# Side-chain substitutions in a minibinder against CGI-121

The target was the archaeal kinase binding protein CGI-121.

Target sequence: MTRKPEKNNENIAIIGFRNVKIENINTFLEQFRNKTKDVPIQFFDAQKVASSQHMYFAALNTLNAFKKKTNISKNMAVESLLYASAQRQIEKAVNMLGIKQNSSEVVALIIAKDTHEKDNYIRLVTKTIPGERDDNVVELTDKKVNTLKKLFKISDLEFEAKLKKQGLEKEALIDLILERMALLVTKS

Starting minibinder: SSVEKYRSVIASTRERKNRAQKVLAESSDDMTPFEKRVLKSSLERLDRLLPKYQQKLAEAIAAEAAQ

Backbone model:
Amino acid sequence: MTRKPEKNNENIAIIGFRNVKIENINTFLEQFRNKTKDVPIQFFDAQKVASSQHMYFAALNTLNAFKKKTNISKNMAVESLLYASAQRQIEKAVNMLGIKQNSSEVVALIIAKDTHEKDNYIRLVTKTIPGERDDNVVELTDKKVNTLKKLFKISDLEFEAKLKKQGLEKEALIDLILERMALLVTKS
Amino acid sequence: SSVEKYRSVIASTRERKNRAQKVLAESSDDMTPFEKRVLKSSLERLDRLLPKYQQKLAEAIAAEAAQ
């Protein structure tokens, strides 16, 4: 599969942060709920995020589910977490990819109605999150590979044929995660 | 054992292929071009891998019989 996603939806933002210090996870999340009730903003532990394609595909699946009224949850932010984790159970998705108090690198996924709203919520998140903007945390690193293989239950055999042919471990991993996510959509 | 390992991955590969085919058949009109590309690429990969795993299973069975 080609690595080129569909042209960017201008209303989706994927932004990253480093050196994040969360004192209380519930208090952190509550401040965003009160300010962003109409715009879904979902936070992810960056160590569990495979790429911008991973996040973008979760956003597309979420938008499609709400358009078709096949959404699993009433909340777009929660829905994006379900798709990103390839889970149908919220507790499993939160445990798998959600931020924790010890998360020092964070990805925010924003699904806005228009570019004005998107830009407002990028500014809100950037101002509010206790960390430094760094979009590089979104990208797949060698240290994430084994964690992601375990999380998405990707076997060594699934990997071997693609790795030997192309030598592109990270691209193979991203493709396999996207497949898991695409197969979740059908279970309704 | 190698035999059990290849039997398991063959079963998993068939199940994933069947599900991807079902998605494309039943939900294609509801999918974005990106979603379709992901599943079609996965089907092509699974179609290539399945006979390779079947061949490796046959080789593993023959190796055990020769011992």
């Amino acid at each position: 599969m080609t690595r080129k996603p569909e042209k960017n939806n201008e209303n989706i933002a994927i932004i990253g942060f480093r050196n994040v210090k969360i004192e209380n996870i519930n208090t952190f999340l509550e401040q965003f709920r009160n300010k962003t009730k109409d715009v879904p903003i979902q936070f992810f532990d960056a160590q569990k995020v495979a790429s911008s394609q991973h996040m973008y595909f979760a956003a597309l699946n979420t938008l499609n589910a709400f358009k078709k009224k096949t959404n699993i949850s009433k909340n777009m932010a929660v829905e994006s977490l379900l798709y990103a984790s390839a889970q149908r159970q919220i507790e499993k998705a939160v445990n798998m990819l959600g931020i924790k108090q010890n998360s020092s690198e964070v990805v925010a996924l924003i699904i806005a109605k228009d570019t004005h709203e998107k830009d407002n919520y990028i500014r809100l998140v950037t101002k509010t999150i206790p960390g430094e903007r760094d979009d590089n945390v979104v990208e797949l690193t060698d240290k994430k590979v084994n964690t992601l293989k375990k999380l998405f239950k990707i076997s060594d055999l699934e990997f071997e044929a693609k790795l030997k042919k192309q030598g592109l471990e990270k691209e193979a991993l991203i493709d396999l995660i996207l497949e898991r996510m695409a197969l979740l959509v059908t279970k309704s | 054992s190698s035999v059990e390992k290849y039997r398991s991955v063959i079963a998993s590969t068939r199940e994933r292929k069947n599900r991807a085919q079902k998605v494309l058949a039943e939900s294609s009109d509801d999918m974005t071009p990106f979603e379709k590309r992901v599943l079609k690429s996965s089907l092509e990969r699974l179609d290539r891998l399945l006979p390779k795993y079947q061949q490796k299973l046959a080789e593993a069975i023959a190796a055990e019989a020769a011992q």

All structures and changes in binding described here were computed, and none was measured.

## The binder's second helix and target residues 157 to 162

The first variant changed R to Y at position 45, in the binder's second helix, and predicted binding improved greatly. The starting design could not be placed reliably on the target. With Y45 it could: the tyrosine hydrogen-bonded to the target's E158 and packed against E158, A161, K162 and L176. A ring can cover a small alanine and the carbon stretches of charged side chains while offering a polar hydroxyl, which probably suited this mixed surface better than a flexible arginine. This became the best design so far.

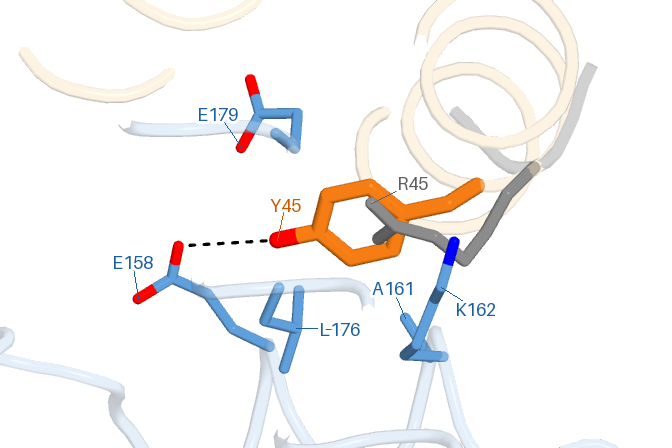
R to Y at position 45 beside target E158, A161, K162, L176 and E179, with the old side chain gray, the new one orange and target residues blue. Here and below, any dashes link polar atoms that lie close in one sampled model; the text goes by what most predictions agree on, which may be fewer bonds.

Computed against that design, K to L at position 52 came out flat for binding. Farther along the same helix, K52 had rested on the target's L157 and A161. Leucine kept both and also touched E160. The carbon chain of lysine may already have supplied the packing this spot could use, and K52 stayed.

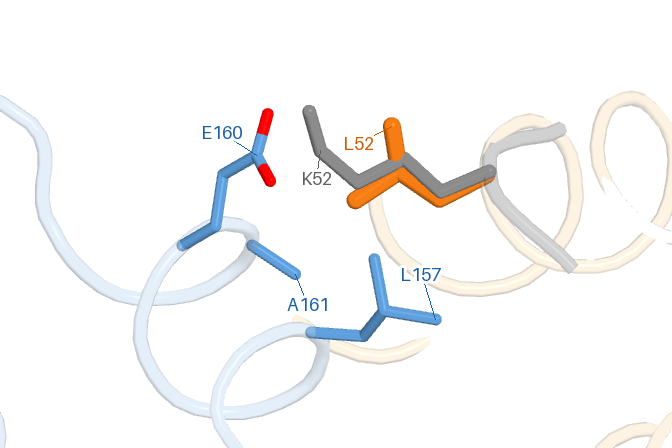
K to L at position 52, with target L157, E160 and A161.

## Around the binder's turn and the adjoining helices

Honestly, D to E at position 30 looked like a wash in the prediction. D30, at the end of the first helix, formed a salt bridge with the target's K68. The longer glutamate preserved it and added packing against the same lysine, to no apparent benefit, so it was not kept.

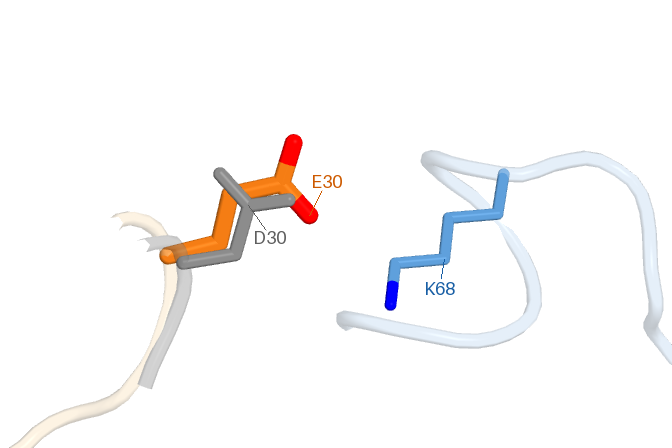
D to E at position 30, with target K68.

According to the prediction, F to L at position 34 made the binder no better or worse at holding the target. F34, early in the second helix, lay against the target's Y56, F57 and L178. Leucine retained Y56 and F57, gave up L178, and picked up L60 and E6, including a backbone hydrogen bond to E6. This hydrophobic patch seemed to accept either a ring or a branched chain. F34 remained.

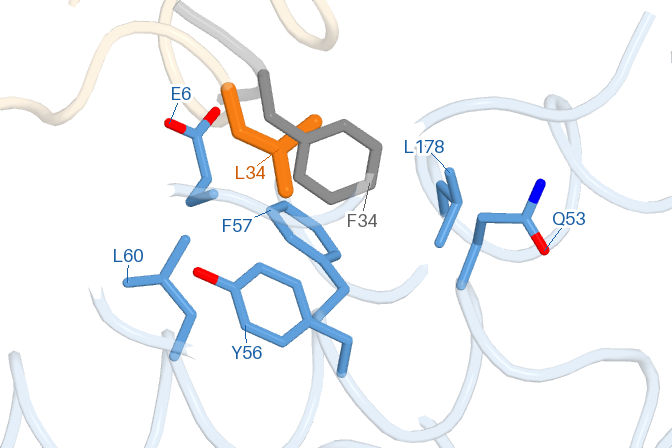
F to L at position 34, with target E6, Q53, Y56, F57, L60 and L178.

For the variant with T to S at position 32, predicted affinity held steady. This residue sat in the loop between the binder's helices and only grazed the target's L60, before and after. Threonine's extra methyl group apparently contributed little, and the substitution was dropped.

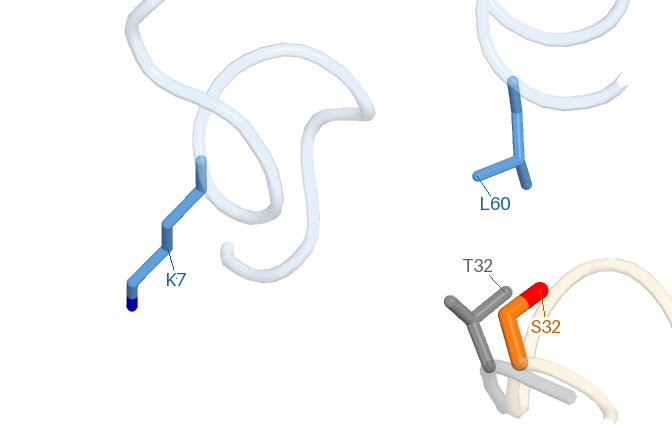
T to S at position 32, with target K7 and L60.

The computed effect of S to Q at position 42 was also neutral. S42, in the second helix, packed against the target's E179, and glutamine added a backbone hydrogen bond to that residue. Elsewhere, the binder's E35 lost its packing on target F57, and its L39 lost packing on A182. Gains and losses may have cancelled, and S42 stayed.

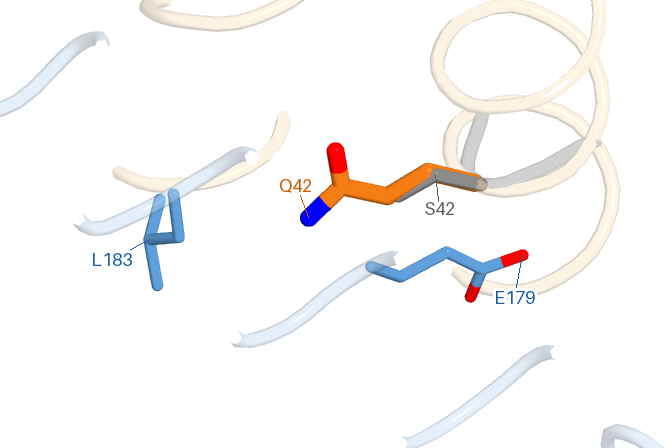
S to Q at position 42, with target E179 and L183.

The mutant with R to Y at position 37, also in the second helix, looked like a draw when modelled. Arginine had only brushed the target's E6, whereas tyrosine packed on R3 and hydrogen-bonded to D175. The E35 contact with F57 and the L39 contact with A182 again disappeared. New contacts did not add up to a better design, so R37 was retained.

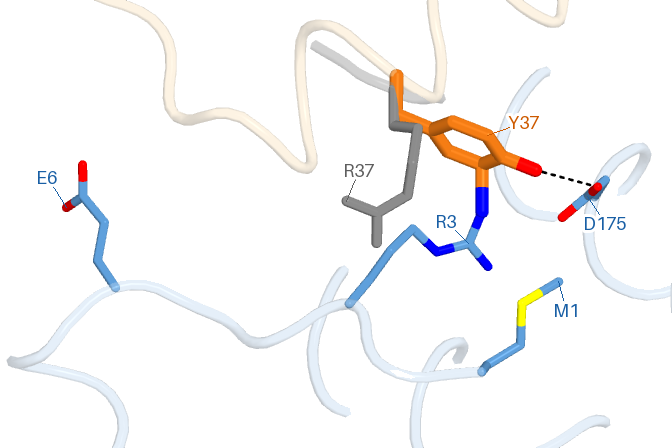
R to Y at position 37, with target M1, R3, E6 and D175.

The prediction for D to N at position 30 left the binder's hold about the same. Neutral asparagine lost the salt bridge to the target's K68 and found no lasting partner, and the same E35 and L39 packing dropped out. Since aspartate, glutamate and asparagine all fared alike, that salt bridge was probably dispensable. D30 stayed.

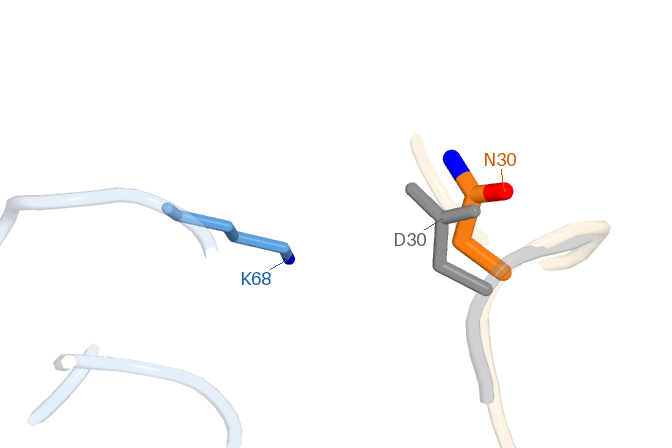
D to N at position 30, with target K68.

With E to D at position 35, predicted affinity declined. Near the start of the second helix, E35 had packed on the target's F57 and L60 and hydrogen-bonded to N64. Aspartate, one carbon shorter, instead bonded to N61 and touched A182. The binder's D29, D30 and T32 gained contacts around target N64 and K68, but S41, Y45 and R48 lost their hydrogen bonds to K162, E158 and the A161 backbone, respectively. The shorter side chain may have shifted the binder, drawing the turn closer at the expense of the middle of the helix. E35 was kept.

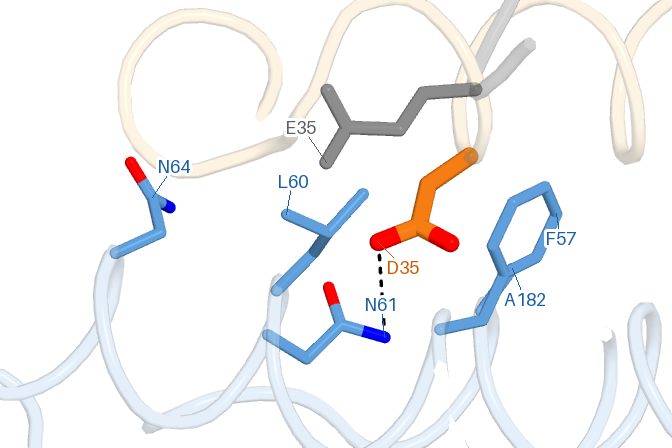
E to D at position 35, with target F57, L60, N61, N64 and A182.

## Binder positions near the target's last helix

Computed against the best design so far, R to Q at position 19 was level for binding. From the first helix, R19 had packed on the target's L183 and hydrogen-bonded to its backbone. Glutamine made only glancing contact with T186 and K187. The arginine's contacts therefore seemed to matter little, though with nothing gained, R19 stayed.

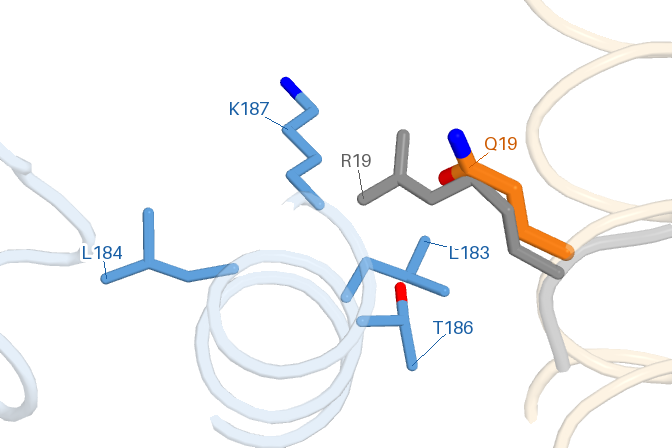
R to Q at position 19, with target L183, L184, T186 and K187.

Honestly, L to Y at position 46 looked like a predicted improvement. L46, in the second helix, had made no lasting contact with the target. Tyrosine reached E179, packing against it and forming a hydrogen bond, and the neighbouring Y45 now packed on E179 too. The binder gave up a salt bridge from R16 to E158, along with packing from L39 on A182 and from S42 on E179. Tyrosine's reach and its hydroxyl, a good partner for a carboxylate, probably outweighed those losses. The design carrying Y45 and Y46 became the best so far.

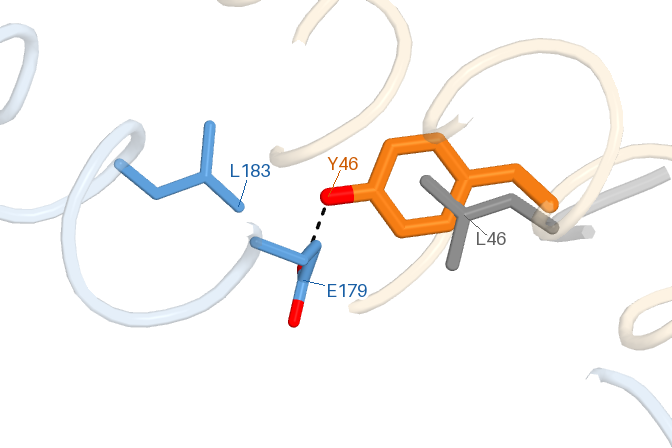
L to Y at position 46, with target E179 and L183.

According to the prediction, Y to L at position 45 made that design worse at holding the target. Leucine still packed on the target's A161 and K162, but lost E158, L176 and E179, including the hydrogen bond to E158. The binder's V38, S41 and S42 gained contacts with E179, while Y46 lost its hydrogen bond there, R16 lost its salt bridge to the same residue, and F34 lost contact with Q53. Hydrophobicity alone was evidently not enough. Tyrosine stayed, although these variants did not separate the value of its ring from that of its hydroxyl.

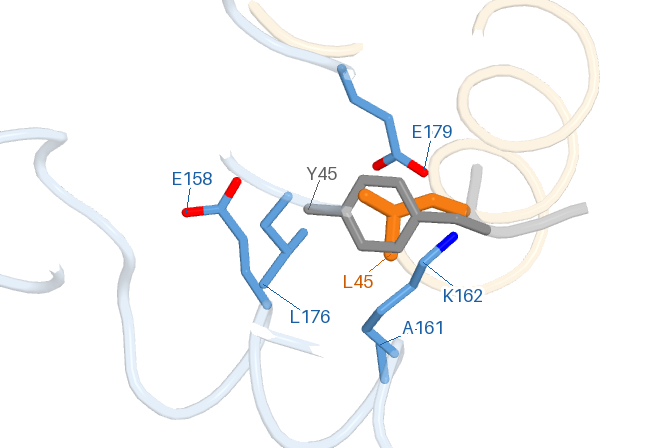
Y to L at position 45, with target E158, A161, K162, L176 and E179.

For the variant with L to F at position 39, predicted affinity rose. In the best design so far, this second-helix leucine hardly reached the target's A182. Phenylalanine packed against both A182 and T186, plausibly because the larger ring filled space beside these small side chains. The binder's S41 also gained a backbone hydrogen bond to K162, while R19 lost its bond to the L183 backbone. F39 was carried forward with both tyrosines.

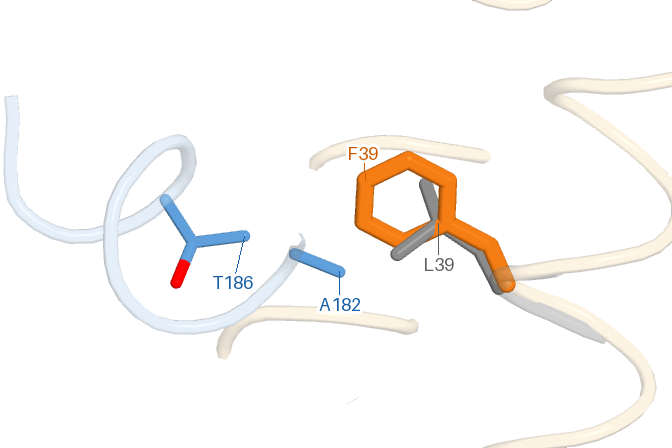
L to F at position 39, with target A182 and T186.

## Different faces of the binder's second helix

The computed outcome of K to V at position 40 was flat for binding. Neither lysine nor valine made a lasting target contact, so removing the charge and shortening the side chain probably had little to act on. K40 remained.

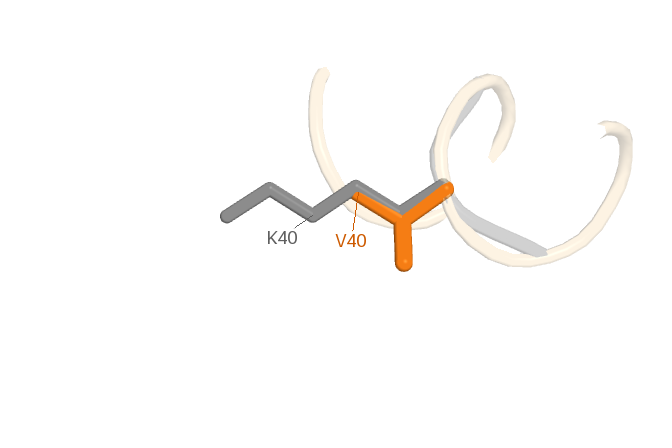
K to V at position 40, with no target residue close enough to be drawn.

The mutant with Q to Y at position 54 looked like a wash in the modelling as well. Neither side chain engaged the target from this spot late in the helix. An added tyrosine seemed to offer nothing without a surface to rest on, and Q54 was kept.

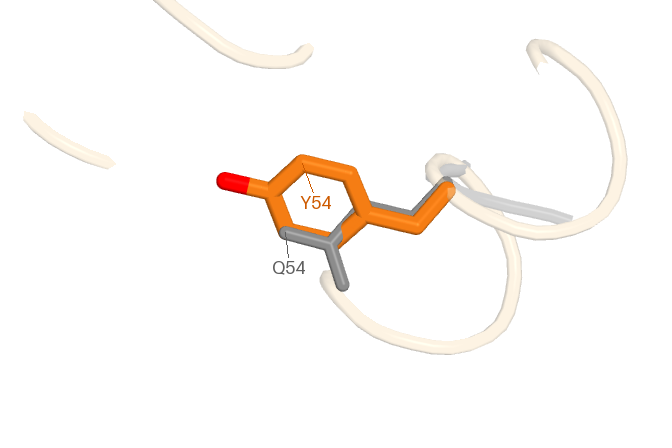
Q to Y at position 54, with no target residue close enough to be drawn.

By the prediction, V to T at position 38 made the binder far worse at holding the target. V38 had packed against the target's F57 and L178, and with threonine no reliable bound arrangement emerged. The two side chains have nearly the same shape, but threonine replaces a methyl with a hydroxyl. Burying that polar group against a hydrophobic patch was a likely cause, though there were no dependable new contacts to inspect. V38 stayed.

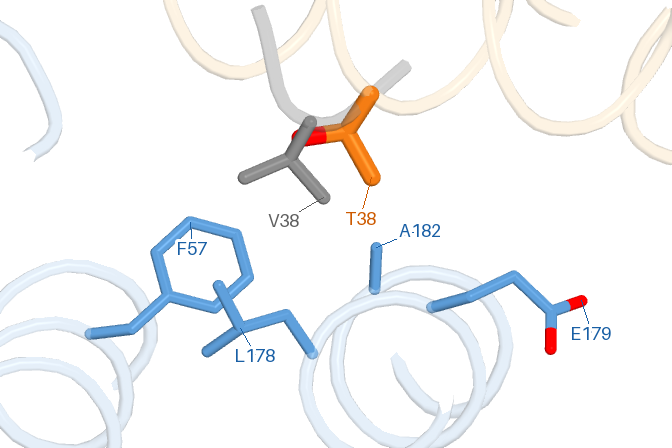
V to T at position 38, with target F57, L178, E179 and A182.

## What the predictions favored at this interface

The best design overall combined L to F at position 39, R to Y at position 45 and L to Y at position 46. It had a confidently modelled interface, and its predicted binding was far better than that of the start.

Final minibinder: SSVEKYRSVIASTRERKNRAQKVLAESSDDMTPFEKRVFKSSLEYYDRLLPKYQQKLAEAIAAEAAQ

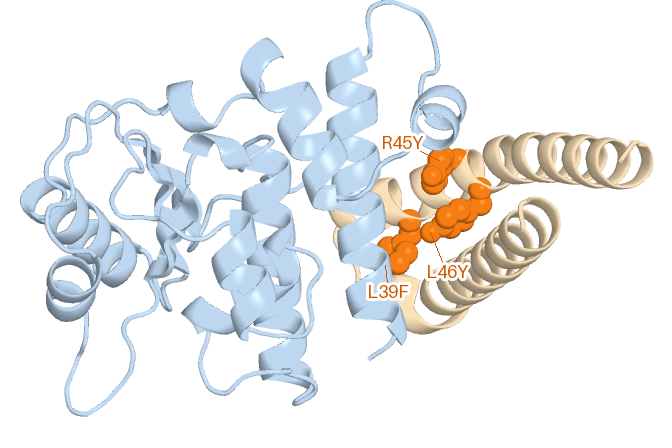
The whole final complex, with the target pale blue, the binder pale orange and the side chains that differ from the start as orange spheres.

The binder's second helix carried most of the interface. At its middle, the predictions favored tyrosines that both packed and hydrogen-bonded to target glutamates: Y45 with E158, and Y46 with E179. Nearer the turn, they favored nonpolar side chains, with V38 on the target's F57 and L178, phenylalanine at 39 over A182 and T186, and either phenylalanine or leucine at 34. Position 35 did best with the longer glutamate, which reached L60 and N64.

The binder's S41, R48, L49, K52, Y53 and K56 extended the interface along target residues 157 to 162, while R16, R19 and V23 met the target's last helix. Of these, only positions 19 and 52 were varied, and both tolerated the change. The substitutions at 30, 32, 37, 40, 42 and 54 likewise made little predicted difference, even when they added contacts.

The predictions favored aromatic side chains placed within reach of the target, and argued against a polar threonine at 38, a shortened acid at 35, and arginine or leucine at 45.